# Shaping a minibinder against CheW

Proline is the signature residue of this site: four in a row run along a loop of the target, the chemotaxis protein CheW from Geomonas. The binder is an 85-residue miniprotein that meets it with two helices. Every structure and outcome here reflects a computed picture of the interface, with nothing measured at the bench.

Target sequence: MANDLQIVAGKAQQLLQLVTFHVGGEGYAVEVASVREIMRLPVITSLPNAPAYVDGIINLRGGVIPIISLRERFGLCAVENDSHTRIMVMTVGEKVVGFRVDAVSEVIRVPQGQLQPPPPLVAAGGGRQCVTGVIDRGERLLIVIDPEQLLLLSELDWEAHAA

Starting binder: SKRLRELLREYDRAMKEWNRFARKYARFLKDAFRAIREARESGDKGFLIRVKKAANARFSRELHRQPKLVLRWARIVRAIRKVLA

Modelled complex:
């Protein structure tokens, strides 16, 4: 029923809708459209021979979902999980991936004009920047990221499987 | 003012660091994609796995730096705006 022109026009007037979260003491955000669900830390089945940044897998309603530690992906030191630790289950390209983060805070809505793009990575080509912008929320800056760029050179050849 | 001049000097340093990062990052990506492509074309699966692992290890370091550099830039911009307000 909705057509692409109506959707585009709505987005041109639209607020950015972002899920905010924390990794390593910094605030981050991703577009809500990429997030399928947020869950508490489940029992994760470790995988021998997986890259260090892969915690393992979970079974989510019959689908096998890999879990990525964002701390490890960013090369930060590991910390113990606690009651705030969350898994953000996201659609990244054609894959479904869970990102383990220190905490998930809230969904916010900000005008697109408040997104301050960083200086471009001219020689890297468009769309290959992990950080797509910064939002000034007064007391804190939020780093908006593109999760597809987090997995750009990924060794994840396996896909989520519906059982 | 003295504070503004200090902030502008910090801004210049942050932009120089960003530009160095941008050049290194672009070169890294070009080299990594080329190395992976060549390894895939070789047909040697063991070699492809090793090349991907090496590329990903370095890529993790580049991912670490990007948000830090952007935050440094953004904090300086915010500080300058406060002085000019």
């Amino acid at each position: 029923m909705a057509n692409d022109l109506q959707i585009v026009a709505g987005k041109a007037q639209q607020l950015l809708q972002l899920v905010t979260f924390h990794v390593g003491g910094e605030g981050y955000a991703v577009e809500v459209a990429s997030v399928r669900e947020i869950m508490r830390l489940p029992v994760i089945t470790s995988l021998p021979n997986a890259p260090a940044y892969v915690d393992g897998i979970i079974n989510l309603r019959g689908g096998v979902i890999p879990i990525i530690s964002l701390r490890e992906r960013f090369g930060l030191c590991a910390v113990e999980n606690d009651s705030h630790t969350r898994i953000m289950v996201m659609t990244v390209g054609e894959k479904v991936v869970g990102f383990r983060v220190d905490a998930v805070s809230e969904v916010i809505r900000v005008p697109q004009g408040q997104l301050q793009p960083p200086p471009p990575l001219v020689a890297a080509g468009g769309g290959r920047q992990c950080v797509t912008g910064v939002i000034d929320r007064g007391e804190r800056l939020l780093i908006v990221i593109d999760p597809e760029q987090l997995l750009l050179l990924s060794e994840l050849d396996w896909e989520a499987h519906a059982a | 003012s003295k504070r503004l001049r200090e902030l502008l000097r910090e801004y210049d340093r942050a932009m120089k660091e960003w530009n160095r990062f941008a050049r290194k990052y672009a070169r890294f990506l070009k080299d990594a994609f080329r190395a992976i492509r060549e390894a895939r074309e070789s047909g040697d699966k063991g070699f492809l796995i090793r090349v991907k692992k090496a590329a990903n290890a370095r890529f993790s370091r580049e991912l670490h730096r990007q948000p830090k550099l952007v935050l440094r830039w953004a904090r300086i911009v915010r500080a300058i705006r406060k002085v000019l307000a």

At the start, the binder's first helix lies along target P119, L121 and L153, while its second runs from target Y53 and R73 past V131 to D136. Each design is compared with the current lead, the best so far, and only an improvement is carried forward.

## 1. Position 81

Would you expect R to G at position 81 to destabilise the complex?

Yes, the complex is likely destabilised. The arginine, late in the second helix, only grazes target Q116, and glycine makes no lasting contact. So small a loss explains little, but glycine may also loosen the helix.

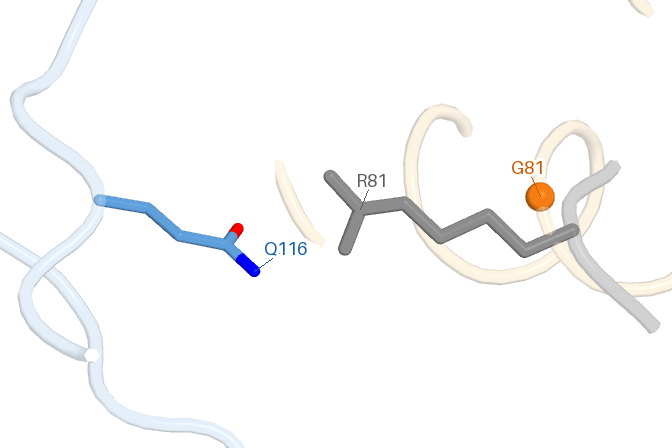
R to G at position 81 near target Q116, with the old side chain gray, the new one orange and target residues blue. Dashes in these pictures mark polar contacts in a single prediction; only those that persist from model to model count as bonds in the text.

## 2. Positions 25 and 64

What's the verdict on Y to R at position 25 with H to T at position 64?

Neutral: predicted binding is unchanged. Like tyrosine, arginine rests against target L121 and hydrogen-bonds to the R128 backbone. Threonine still touches target F74, giving up a hydrogen bond to its backbone and contact with L76.

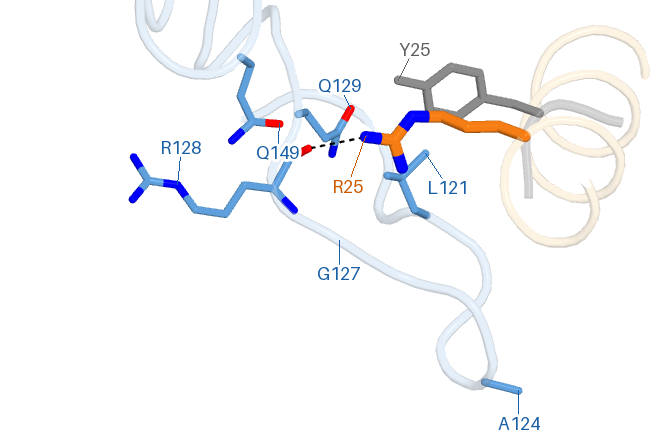
Y to R at position 25, with target L121, R128 and Q129.

## 3. Position 71

How should L to M at position 71 rank against the current lead?

Level with it in predicted binding. Methionine loses contact with target E26 but still covers L141 and I143, suggesting that either greasy side chain suits this strand.

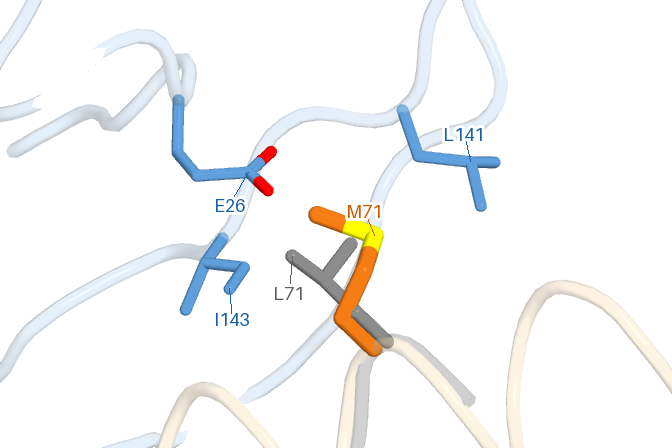
L to M at position 71, facing target E26, L141 and I143.

## 4. Position 59

Would you expect F to V at position 59 to destabilise the complex?

Yes, it is predicted to be less stable. From the second helix, phenylalanine spans target R73, L152 and L153. Valine reaches only L153, and binder F28 loses its hold on that leucine. Valine is probably too short to fill the space.

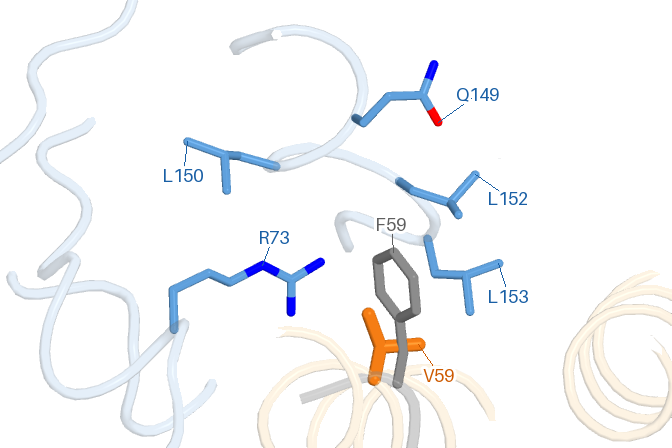
F to V at position 59, with target R73, L152 and L153.

## 5. Positions 28 and 49

What's the verdict on F to V at position 28 with I to Q at position 49?

Neutral, with similar binding expected. Shrinking position 28 in the first helix removes its contact with target L153, while neither residue at 49 steadily engages the target. The ring at 28 seems dispensable, perhaps because other binder residues also cover L153.

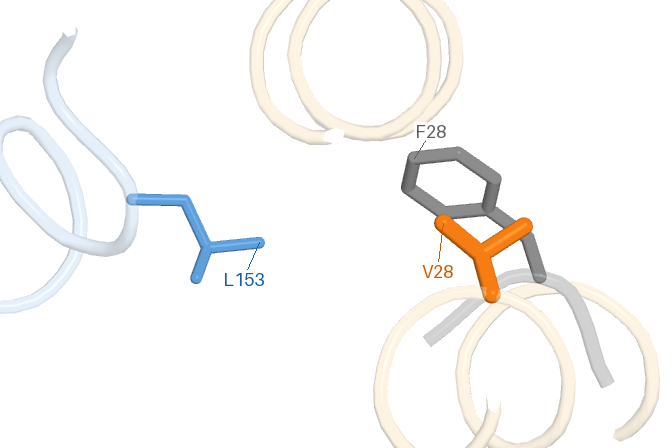
F to V at position 28, beside target L153.

## 6. Positions 66 and 70

Where should Q to R at position 66 with V to I at position 70 rank?

Far below the current lead in predicted binding. Glutamine hydrogen-bonds to the backbone of target C130 and V131, whereas arginine merely leans on C130. Valine fits against target P118 and V131, which isoleucine only skims. Lost hydrogen bonds, awkward bulk or both could be responsible.

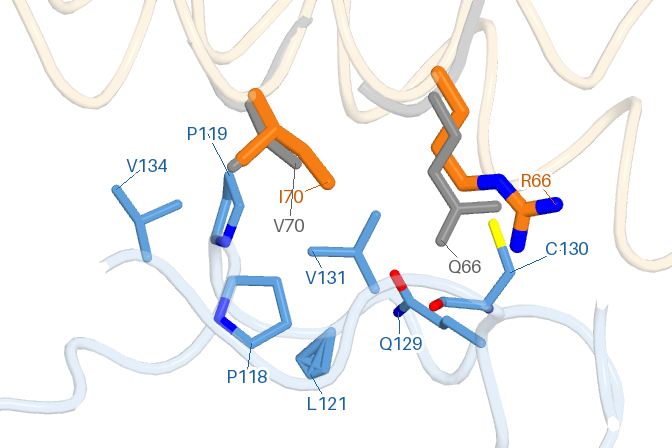
Q to R at position 66 and V to I at position 70, with target P118, C130 and V131.

## 7. Positions 14 and 52

Would you expect A to F at position 14 with K to V at position 52 to destabilise the complex?

No, it is likely stabilised, and this design becomes the current lead. Position 14 has no lasting target contact before or after. At 52, lysine hardly reaches target E155, whereas valine settles against L156 and D157, and nearby binder I49 picks up target A160. A closer nonpolar fit may help, but neither substitution can be credited alone.

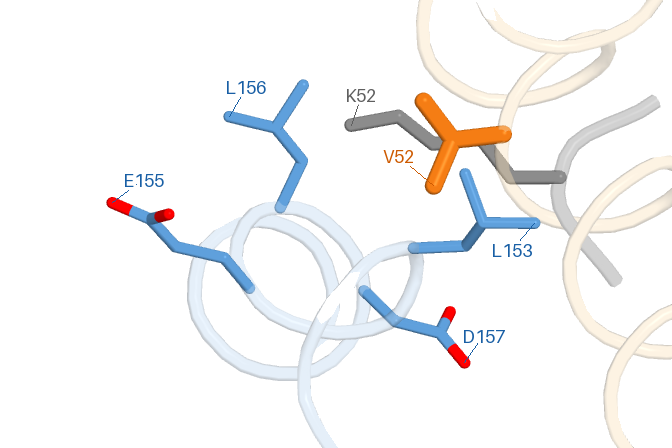
K to V at position 52, with target E155, L156 and D157.

## 8. Positions 29 and 63

What's the verdict on L to I at position 29 with L to S at position 63?

Neutral: computed binding stays about the same. Position 29 makes only glancing contact either way. At 63, leucine's contacts with target R73, C130 and L150 give way to a serine hydrogen bond with R73, which may offset them.

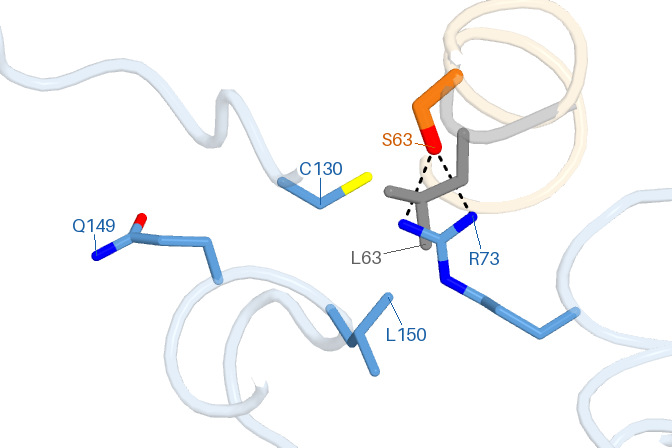
L to S at position 63, near target R73, C130 and L150.

## 9. Position 64

How should H to V at position 64 rank against the current lead?

About level, by prediction. Valine stays against target F74 but drops histidine's hydrogen bond to the G75 backbone. Together with the earlier threonine, this suggests that the histidine's hydrogen bonding adds little.

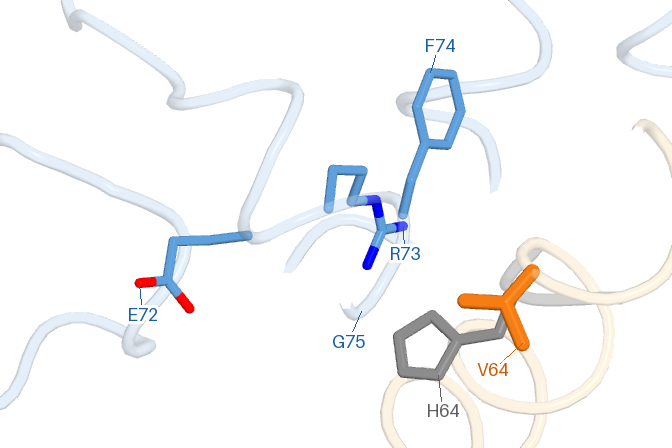
H to V at position 64, beside target F74 and G75.

## 10. Positions 40 and 49

Would you expect R to Y at position 40 with I to Y at position 49 to destabilise the complex?

Yes, the predicted destabilisation is large. In the current lead, binder R40 brushes target L156 and binder I49 sits against target A160. The new design cannot be placed reliably on the target, so contacts cannot explain the result or single out either tyrosine.

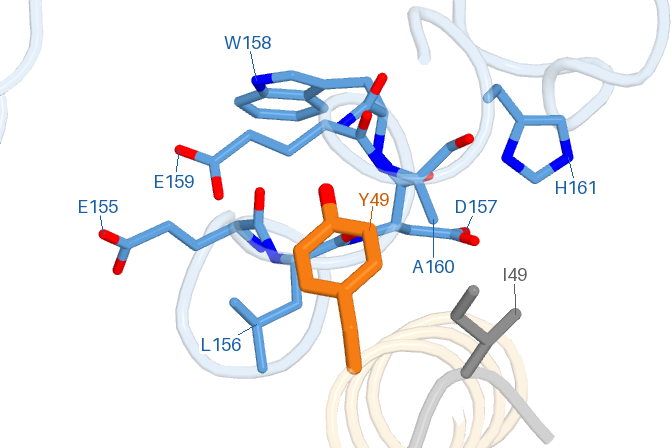
I to Y at position 49, overlaid on the earlier design's pose, with target L156, D157 and A160.

## 11. Position 59

What's the verdict on F to Y at position 59?

Favourable: predicted binding improves, and the substitution joins the current lead. The ring stays against target L152 and L153 and now meets Q149, hydrogen-bonding to its backbone. Given valine's result, this position appears to reward a large ring, with tyrosine's hydroxyl adding a polar anchor.

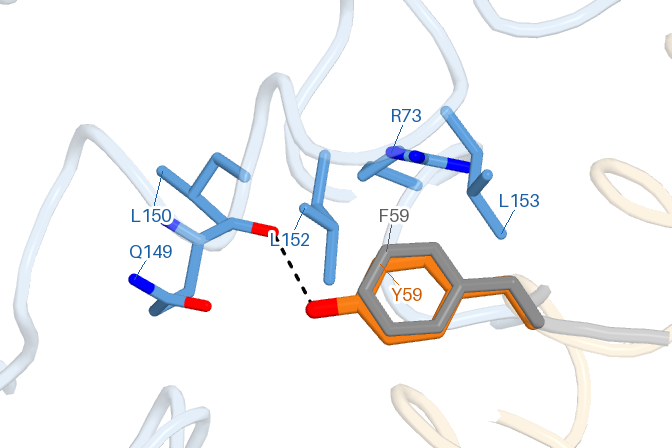
F to Y at position 59, with target Q149, L152 and L153.

## 12. Position 67

Where should P to F at position 67 rank?

Above the current lead in predicted binding, so it takes over. Proline touches target F74 and V131. Phenylalanine keeps both and extends to Y28, C130 and I145, plausibly filling a hydrophobic hollow. Removing a proline may also steady the second helix.

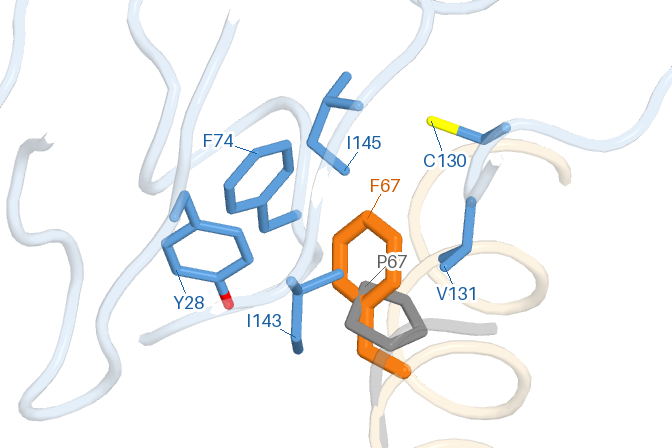
P to F at position 67, among target Y28, F74, V131 and I145.

## 13. Positions 26 and 81

Would you expect A to G at position 26 with R to D at position 81 to destabilise the complex?

No, stability likely stays the same. Position 26 remains at the fringe near target A124. Aspartate loses the hydrogen bond that binder R81 now makes to target Q116. Arginine thus seems optional, and the earlier setback at 81 may reflect glycine itself.

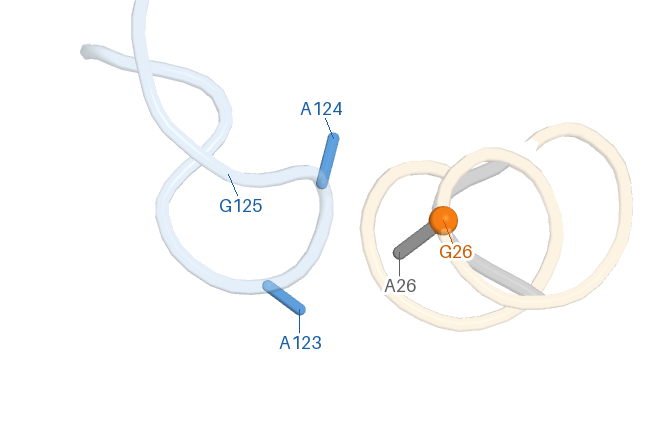
A to G at position 26, near target A123, A124 and G125.

## 14. Position 25

What's the verdict on Y to H at position 25?

Neutral, with modelled binding unchanged. Histidine scarcely reaches target L121 and loses the hydrogen bond to the R128 backbone, while binder Q66 loses its bond to target C130. The contacts do not explain why these losses cost so little.

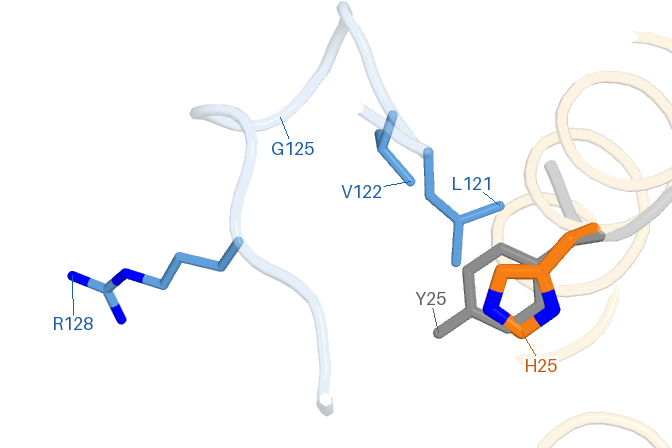
Y to H at position 25, with target L121 and R128.

## 15. Position 52

How should V to A at position 52 rank against the current lead?

Level in expected binding, so valine stays. Valine by now rests against target E155, while alanine has no steady partner. The gain in design 7 may therefore owe less to valine's contacts than to removing lysine or adding binder F14.

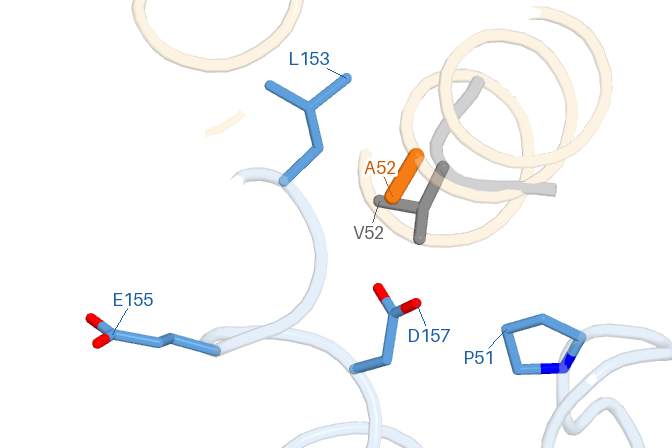
V to A at position 52, near target P51, E155 and D157.

## What CheW wants from a binder

The best design is design 12, predicted to bind far better than the start and with a confidently modelled interface. It carries A to F at position 14, K to V at position 52, F to Y at position 59 and P to F at position 67.

Final binder: SKRLRELLREYDRFMKEWNRFARKYARFLKDAFRAIREARESGDKGFLIRVVKAANARYSRELHRQFKLVLRWARIVRAIRKVLA

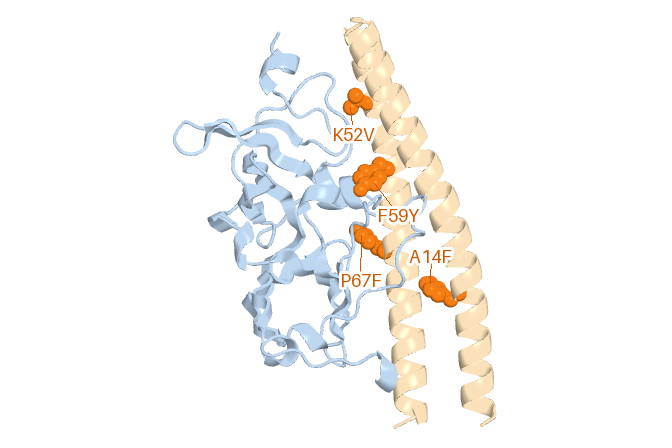
The final complex, with the target pale blue, the binder pale orange and side chains that differ from the start as orange spheres.

The predictions favour aromatic anchors on the second helix: tyrosine at 59, against target L152 and L153 and bonded to the Q149 backbone, and phenylalanine at 67, among target Y28, F74 and I145. They also favour keeping glutamine at 66 and valine at 70, which were changed only as a pair, and leucine or methionine at 71. Binder W18 and W73 lie against the proline run, and binder R78 forms a salt bridge with target D136, though none of these was varied.

Binder positions 25 and 64 appear tolerant, and 52 accepts valine or alanine. The predictions argue against valine at 59, glycine at 81, arginine at 66 combined with isoleucine at 70, and paired tyrosines at 40 and 49.